The target is a bacterial HTH merR-type domain-containing protein.

Target sequence: MEKMYYSIGEVAQILGESTSLVRFWSTTFSDFIKPVRNKKGNRLFTAEDLATYKTIHHLVKERGLTLEGTKKRLKDNKEGEDRTVDIIASLNSIKSQLAEIKDMMG

Starting nanobody (VHH), numbered sequentially along the chain: QVQLQESGGGLVQPGGSLRLSCAASGSIFSIADMGWYRQAPGKQREPVAISLSDGSLWYAEPVKGRFTISRDNAQNKVYLQMNSLKPEDTAVYYCWLLDAATDEDSWGQGTQVTVSS

All structures and binding changes here are computed from modelled interfaces, and none is measured.

## Mutant 1: M34V+S53N+L98N

In the starting design, which is the first baseline, Met34 in CDR1 has no stable contact with the target. Ser53 in CDR2 hydrogen-bonds to the target's Ser20, and Leu98 in CDR3 rests against its Arg23. With these replacements, the binder is predicted to bind with about the same strength, so the baseline stays.

Val34 also makes no lasting contact, Asn53 only grazes Ser20, and Asn98 hydrogen-bonds to Arg23. The lost and gained hydrogen bonds may offset each other.

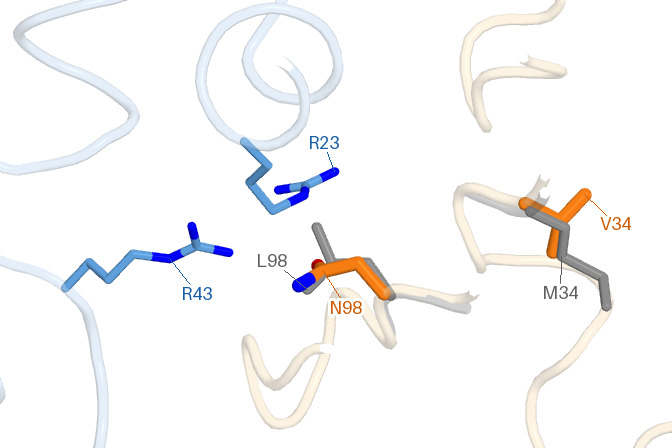
L98N and M34V with the target's Arg23 and Arg43; close-ups show old side chains in gray, new ones in orange and target residues in blue. These views use one predicted model apiece and draw its polar contacts as dashes; some don't hold up in repeat predictions, and the text doesn't count them.

## Mutant 2: F29L+A100Q+D103G

Phe29 in CDR1 makes no lasting contact, and Ala100 in CDR3 brushes the target's Arg23. Asp103, also in CDR3, forms salt bridges with the target's Arg23, Arg37 and Arg43. Against this mutant, the baseline is expected to remain the better binder.

The mutant cannot be placed reliably on the target. Removing a carboxylate from an arginine cluster is the likeliest cause, though the replacements are not separated.

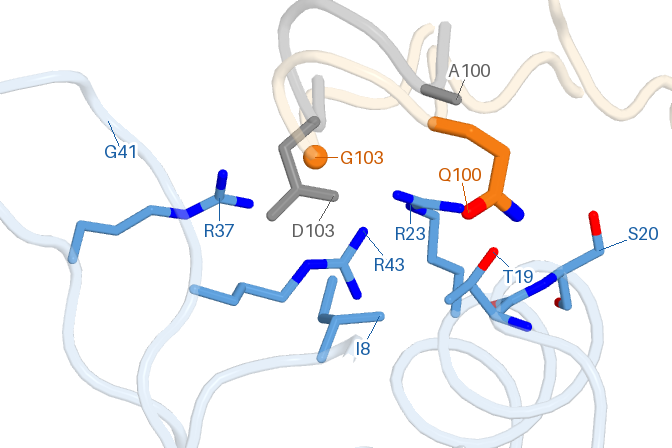
D103G and A100Q, overlaid on the baseline pose, near the target's Arg23, Arg37 and Arg43.

## Mutant 3: L98K

Lysine replaces the CDR3 leucine that lies against the target's Arg23. The binder is predicted to underperform the baseline.

Its position on the target becomes uncertain. A positive charge is probably repelled by Arg23 and the nearby Arg43.

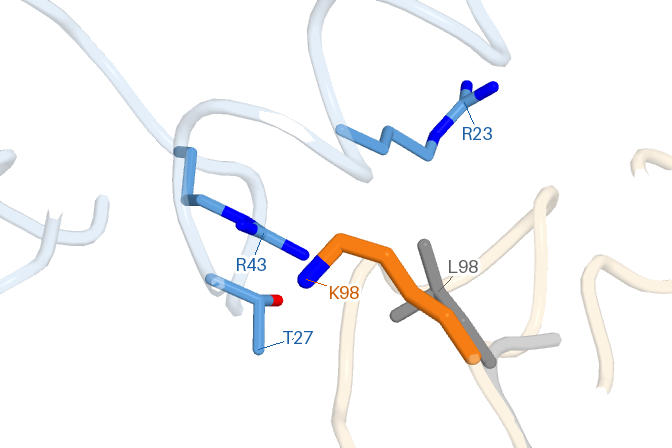
L98K, overlaid on the baseline pose, with the target's Arg23, Thr27 and Arg43.

## Mutant 4: W58L

Trp58 in CDR2 covers the target's Phe24 and Leu67. If tested, W58L is expected to come out behind the baseline.

No dependable binding arrangement emerges. Leucine is hydrophobic too, but it may lack the reach and flat aromatic face that suit this patch.

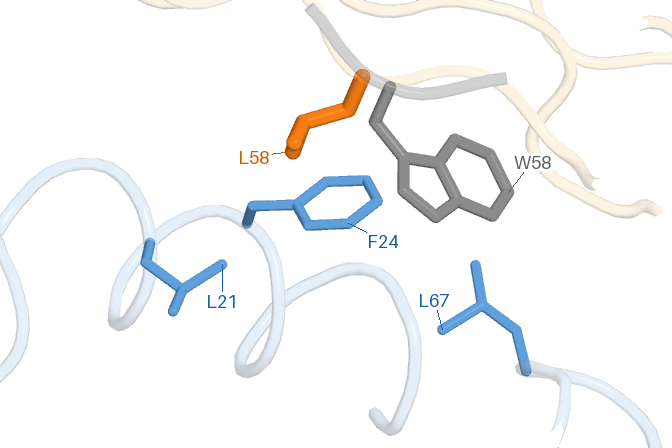
W58L with the target's Leu21, Phe24 and Leu67.

## Mutant 5: I50L

Ile50 in CDR2 presses against the target's Phe24. With I50L, predicted binding suffers.

The modelled complex is too uncertain to give contacts. The two side chains are isomers, so the fit against Phe24 may depend on where the chain branches.

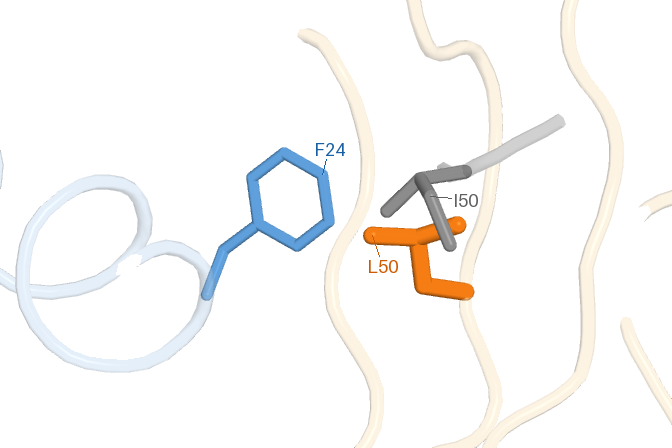
I50L beside the target's Phe24.

## Mutant 6: I50K

The same isoleucine, next to the target's Phe24, becomes lysine. Bearing I50K, the binder is predicted to bind less strongly.

There is again no trustworthy placement. Lysine loses the branched shape and would also put a charge into a nonpolar contact, both plausible costs.

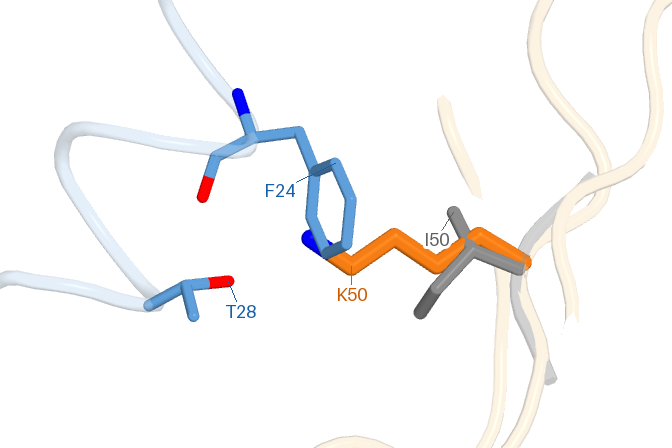
I50K, overlaid on the baseline pose, with the target's Phe24 and Thr28.

## Mutant 7: S53E

Ser53 in CDR2 gives up the hydroxyl-bearing side chain at its hydrogen-bonded contact with the target's Ser20. Compared with S53E, the baseline is expected to bind better.

The mutant's pose is unresolved. In this sequence, glutamate may sit too close to the binder's own Asp33, which also bonds to Ser20.

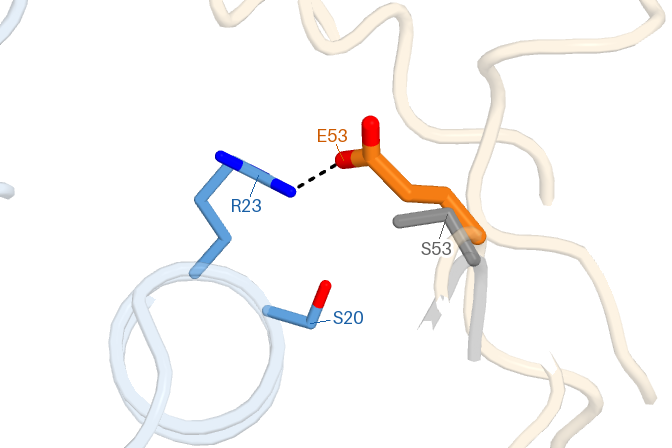
S53E with the target's Ser20 and Arg23.

## Mutant 8: A100D

Ala100 in CDR3 makes only slight contact with the target's Arg23. With aspartate here, the binder is computed to underperform the baseline.

No reliable complex supports a new salt bridge, despite the nearby opposite charge. The loop may favor a small side chain at this position.

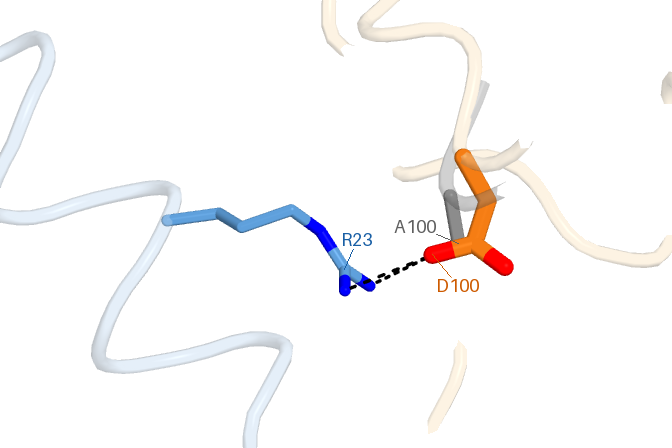
A100D near the target's Arg23.

## Mutant 9: D54N+W58T+A100L

In CDR2, Asp54 hydrogen-bonds to the target's Ser18, and Trp58 lies over its Phe24 and Leu67. In CDR3, Ala100 grazes the target's Arg23. This mutant is expected to finish behind the baseline.

Its docking is uncertain. Loss of the ring at 58 would agree with W58L, but the other replacements may contribute.

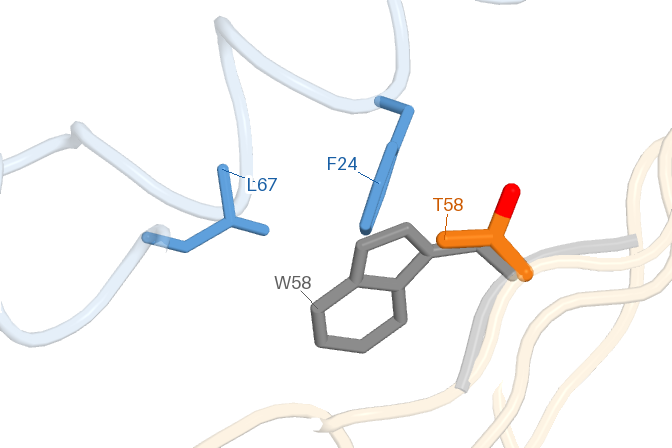
W58T, overlaid on the baseline pose, with the target's Phe24 and Leu67.

## Mutant 10: W58Y

Tyrosine replaces the CDR2 tryptophan that contacts the target's Phe24 and Leu67. Predicted binding improves greatly, and W58Y becomes the baseline.

Tyr58 touches the same residues, so the contacts alone do not explain the gain. A smaller ring may fit more comfortably while keeping the aromatic face that leucine and threonine lack.

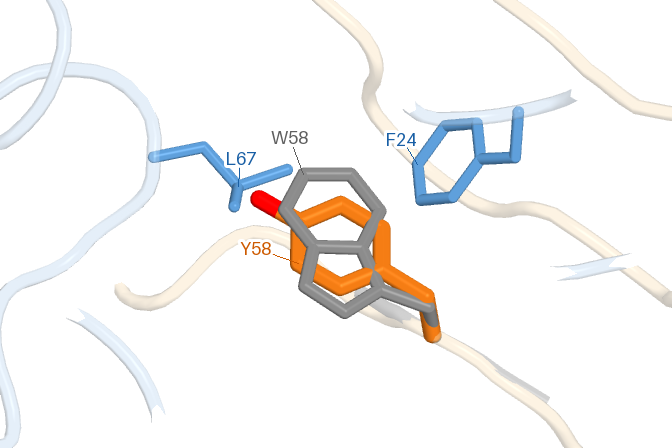
W58Y with the target's Phe24 and Leu67.

## Mutant 11: S53E

Ser53 still hydrogen-bonds to the target's Ser20 in the baseline that carries Tyr58. Bearing S53E, this binder is predicted to bind far less strongly.

The complex is once more poorly defined. The binder's Asp33 and Asp54 are both present, so crowding of negative charge remains a possible reason.

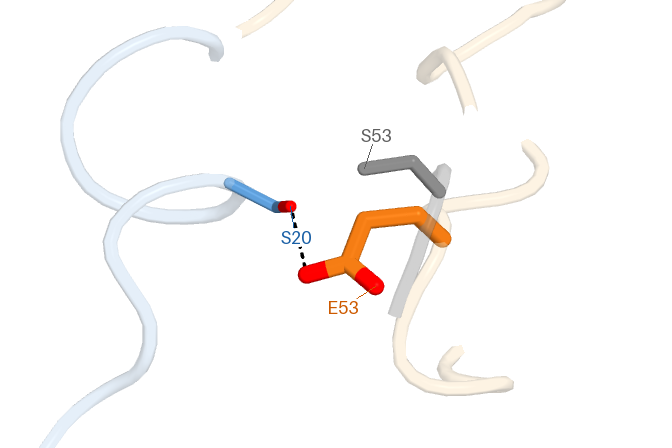
S53E beside the target's Ser20.

## Mutant 12: D33P

Asp33 in CDR1 hydrogen-bonds to the target's Ser20. Set against D33P, the baseline is expected to be much the better binder.

Pro33 rests against Ser20 but has no side-chain group for a hydrogen bond. The binder's Leu52 reaches the target's Leu21, and Ser53 makes a backbone hydrogen bond to Ser20, while Asp54 loses its bond to the target's Ser18. In this sequence, the lost polar contacts or the lost charge near the target's Arg23 may outweigh the gains.

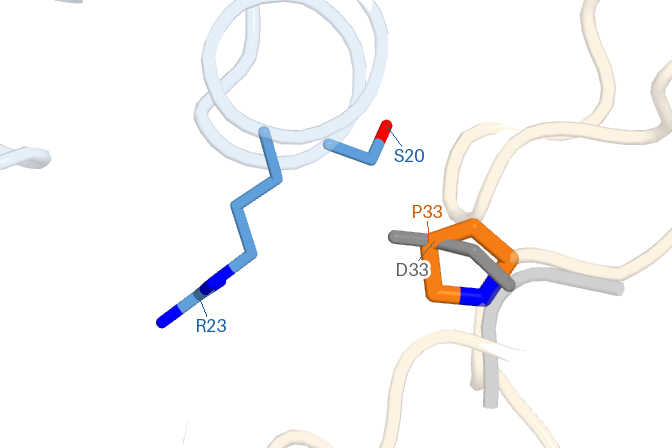
D33P with the target's Ser20 and Arg23.

## Mutant 13: L98D

Leu98 in CDR3 leans on the target's Arg23. With aspartate in its place, the binder is predicted to outperform the baseline, and L98D is carried forward.

Asp98 keeps that contact and adds a salt bridge to the target's Arg43. The binder's Asp105 loses its bonds to the target's Arg43 and Thr27, and Asp103 loses its salt bridge to the target's Arg37. Charge matching is the likely reason for the net gain: at 98, aspartate helps, lysine hurts, and neutral asparagine belongs to a mutant that changes little.

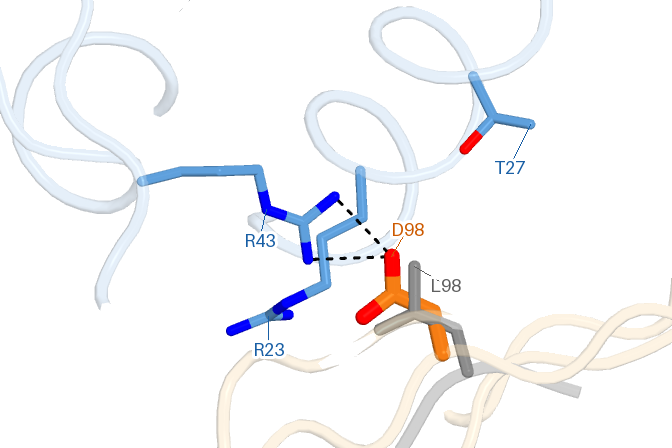
L98D with the target's Arg23, Thr27 and Arg43.

## Mutant 14: L52S

Leu52 in CDR2 now contacts the target's Ser20 and Phe24. L52S is expected to come out far behind the baseline.

The mutant finds no convincing position. Serine is short and polar, and probably leaves a gap beside Phe24.

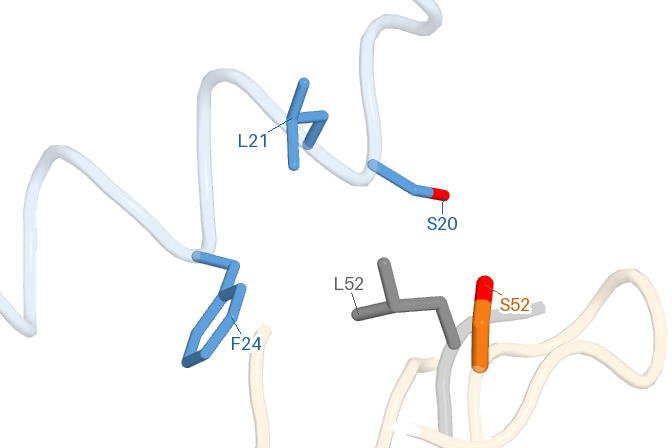
L52S, overlaid on the baseline pose, with the target's Ser20, Leu21 and Phe24.

## Mutant 15: Y58R

Tyr58 in CDR2 lies against the target's Phe24 and Leu67. With Y58R, predicted binding suffers badly.

The modelled interface is unreliable. Arginine has the length, but its charge and flexibility probably suit this nonpolar patch poorly, in keeping with a preference for an aromatic ring.

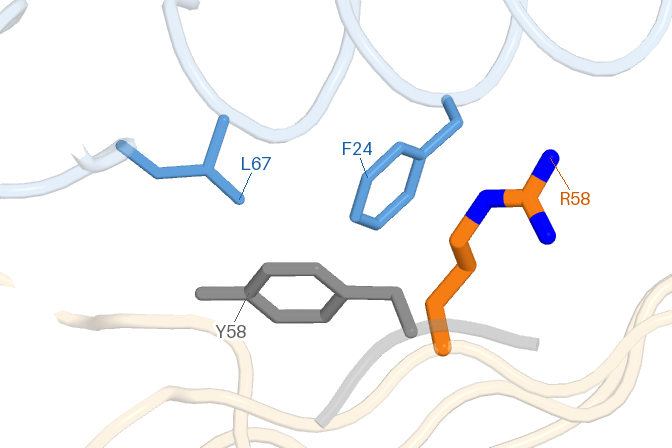
Y58R with the target's Phe24 and Leu67.

## Mutant 16: D33P

In the baseline carrying Tyr58 and Asp98, the CDR1 residue Asp33 touches and hydrogen-bonds to the target's Ser20. Bearing D33P, the binder is predicted to bind more strongly, and it becomes the baseline.

Pro33 now fits against the target's Arg23 as well as Ser20. The changes at the binder's Leu52, Ser53 and Asp54 repeat those of mutant 12. Its Asp105 regains a hydrogen bond to the target's Thr27, while Gln44 loses one to the target's Asp31 and Asp103 loses its packing against the target's Arg43.

Only L98D separates this sequence from mutant 12. With Asp98 supplying negative charge near Arg23, the charge at 33 may have become dispensable.

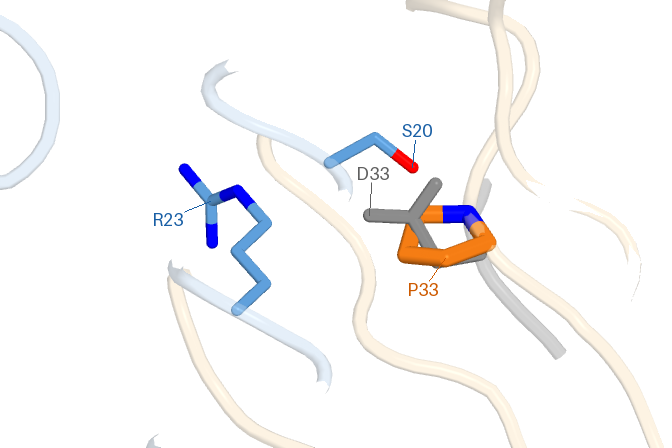
D33P near the target's Ser20 and Arg23.

## Mutant 17: A32S+S53E+D105T

Ala32 in CDR1 has no lasting contact. Ser53 in CDR2 makes a backbone hydrogen bond to the target's Ser20, and Asp105 in CDR3 hydrogen-bonds to its Thr27. The baseline is predicted to be outperformed by this mutant, so all three replacements are kept.

Glu53 lies along the target's Ser18 and Ser20 and hydrogen-bonds to Thr19 and Ser20, including Ser20's backbone. The binder's Ser32 makes no stable contact, Thr105 only skims the target's Thr27 and Arg43, and Asp103 recovers its salt bridge to the target's Arg37.

Removing Asp33 may have made glutamate tolerable at 53, unlike in mutants 7 and 11. No replacement is isolated here, however, so none can be given the credit.

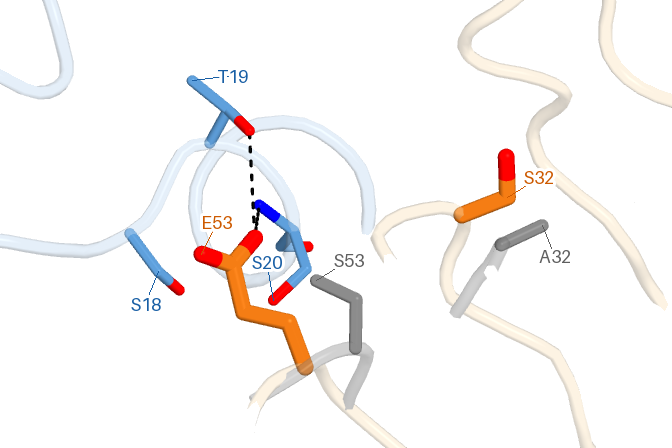
S53E and A32S with the target's Ser18, Thr19 and Ser20.

## Mutant 18: A100R

Ala100 in CDR3 still only brushes the target's Arg23. With arginine here, the binder is computed to underperform the baseline.

Arg100 lies against Arg23, and the binder's Gln44 regains its bond to the target's Asp31. Glu53, though, loses its contact with the target's Ser18 and its hydrogen bond to the backbone of Ser20. Like charges may repel, but aspartate also loses here, as do the combinations with glutamine or leucine. Size is the more consistent explanation.

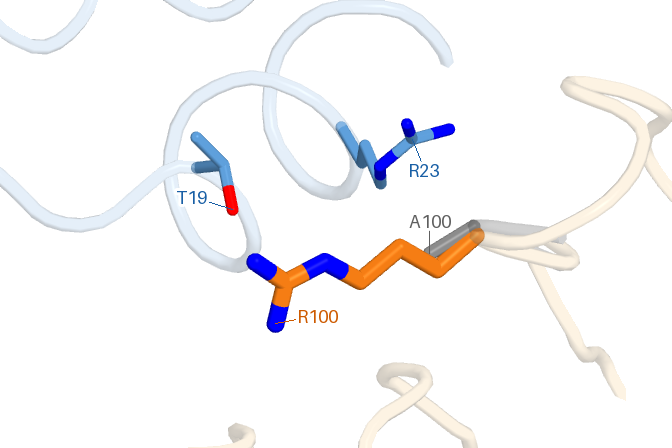
A100R with the target's Thr19 and Arg23.

## Mutant 19: D98F

Asp98 in CDR3 now forms salt bridges with the target's Arg23 and Arg43. D98F is expected to fall far behind the baseline.

The mutant has no well-defined place on the target. Phenylalanine removes the complementary charge and adds bulk, and probably cannot make up for the salt bridges.

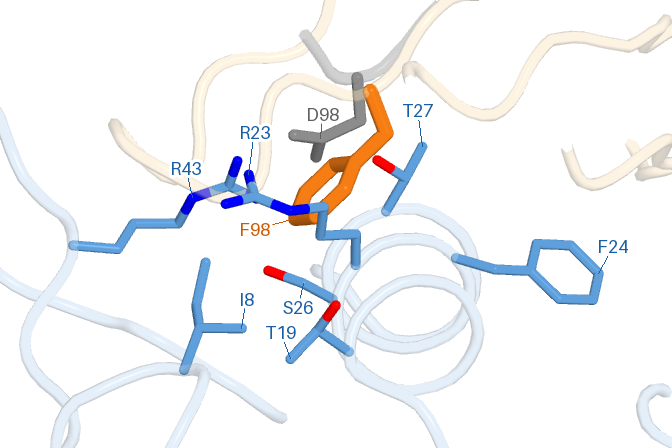
D98F, overlaid on the baseline pose, with the target's Arg23, Phe24, Thr27 and Arg43.

## The overall best design

Mutant 17 is the best design, carrying A32S+D33P+S53E+W58Y+L98D+D105T. It is predicted to bind far better than the start, with a confidently modelled interface.

Final sequence: QVQLQESGGGLVQPGGSLRLSCAASGSIFSISPMGWYRQAPGKQREPVAISLEDGSLYYAEPVKGRFTISRDNAQNKVYLQMNSLKPEDTAVYYCWLDDAATDETSWGQGTQVTVSS

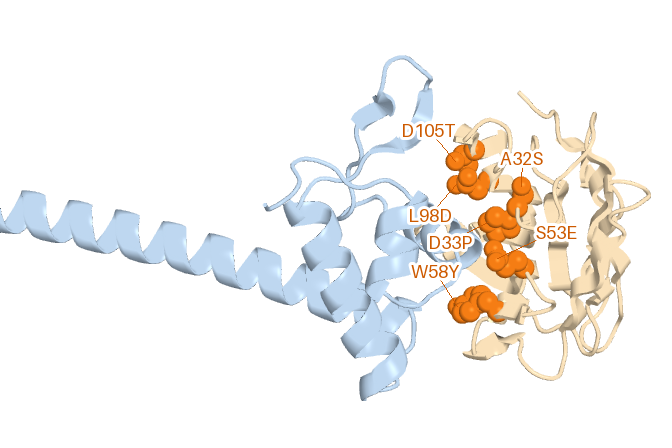
The whole final complex, with the target in pale blue, the binder in pale orange and the side chains that differ from the start as orange spheres.

## What the target favors

At the target's Phe24 and Leu67, the predictions favor well-fitted nonpolar surfaces. The binder does best with tyrosine at 58, isoleucine at 50 and leucine at 52. Its Tyr37, Pro47, Trp96 and Trp107 extend the contact across the target's Phe24, Thr27 and Thr28, though these positions are never varied.

At the target's Arg23, Arg37 and Arg43, the predictions favor acidic partners in specific places. The binder's Asp98 is supported by single replacements, and Asp103 mainly by its salt bridges and backbone hydrogen bonds. Position 100 does best as alanine.

The target's Ser18 to Ser20 stretch offers hydrogen bonds, but the preferred partners depend on the rest of the binder. Pro33 is favored only once Asp98 is present. Glu53 appears in an improved design only alongside Ser32, Pro33, Asp98 and Thr105, so these replacements are best taken as a set.

The predictions argue against lysine or phenylalanine at the binder's position 98, larger side chains at 100, non-aromatic residues at 58, serine at 52, and lysine or even leucine at 50.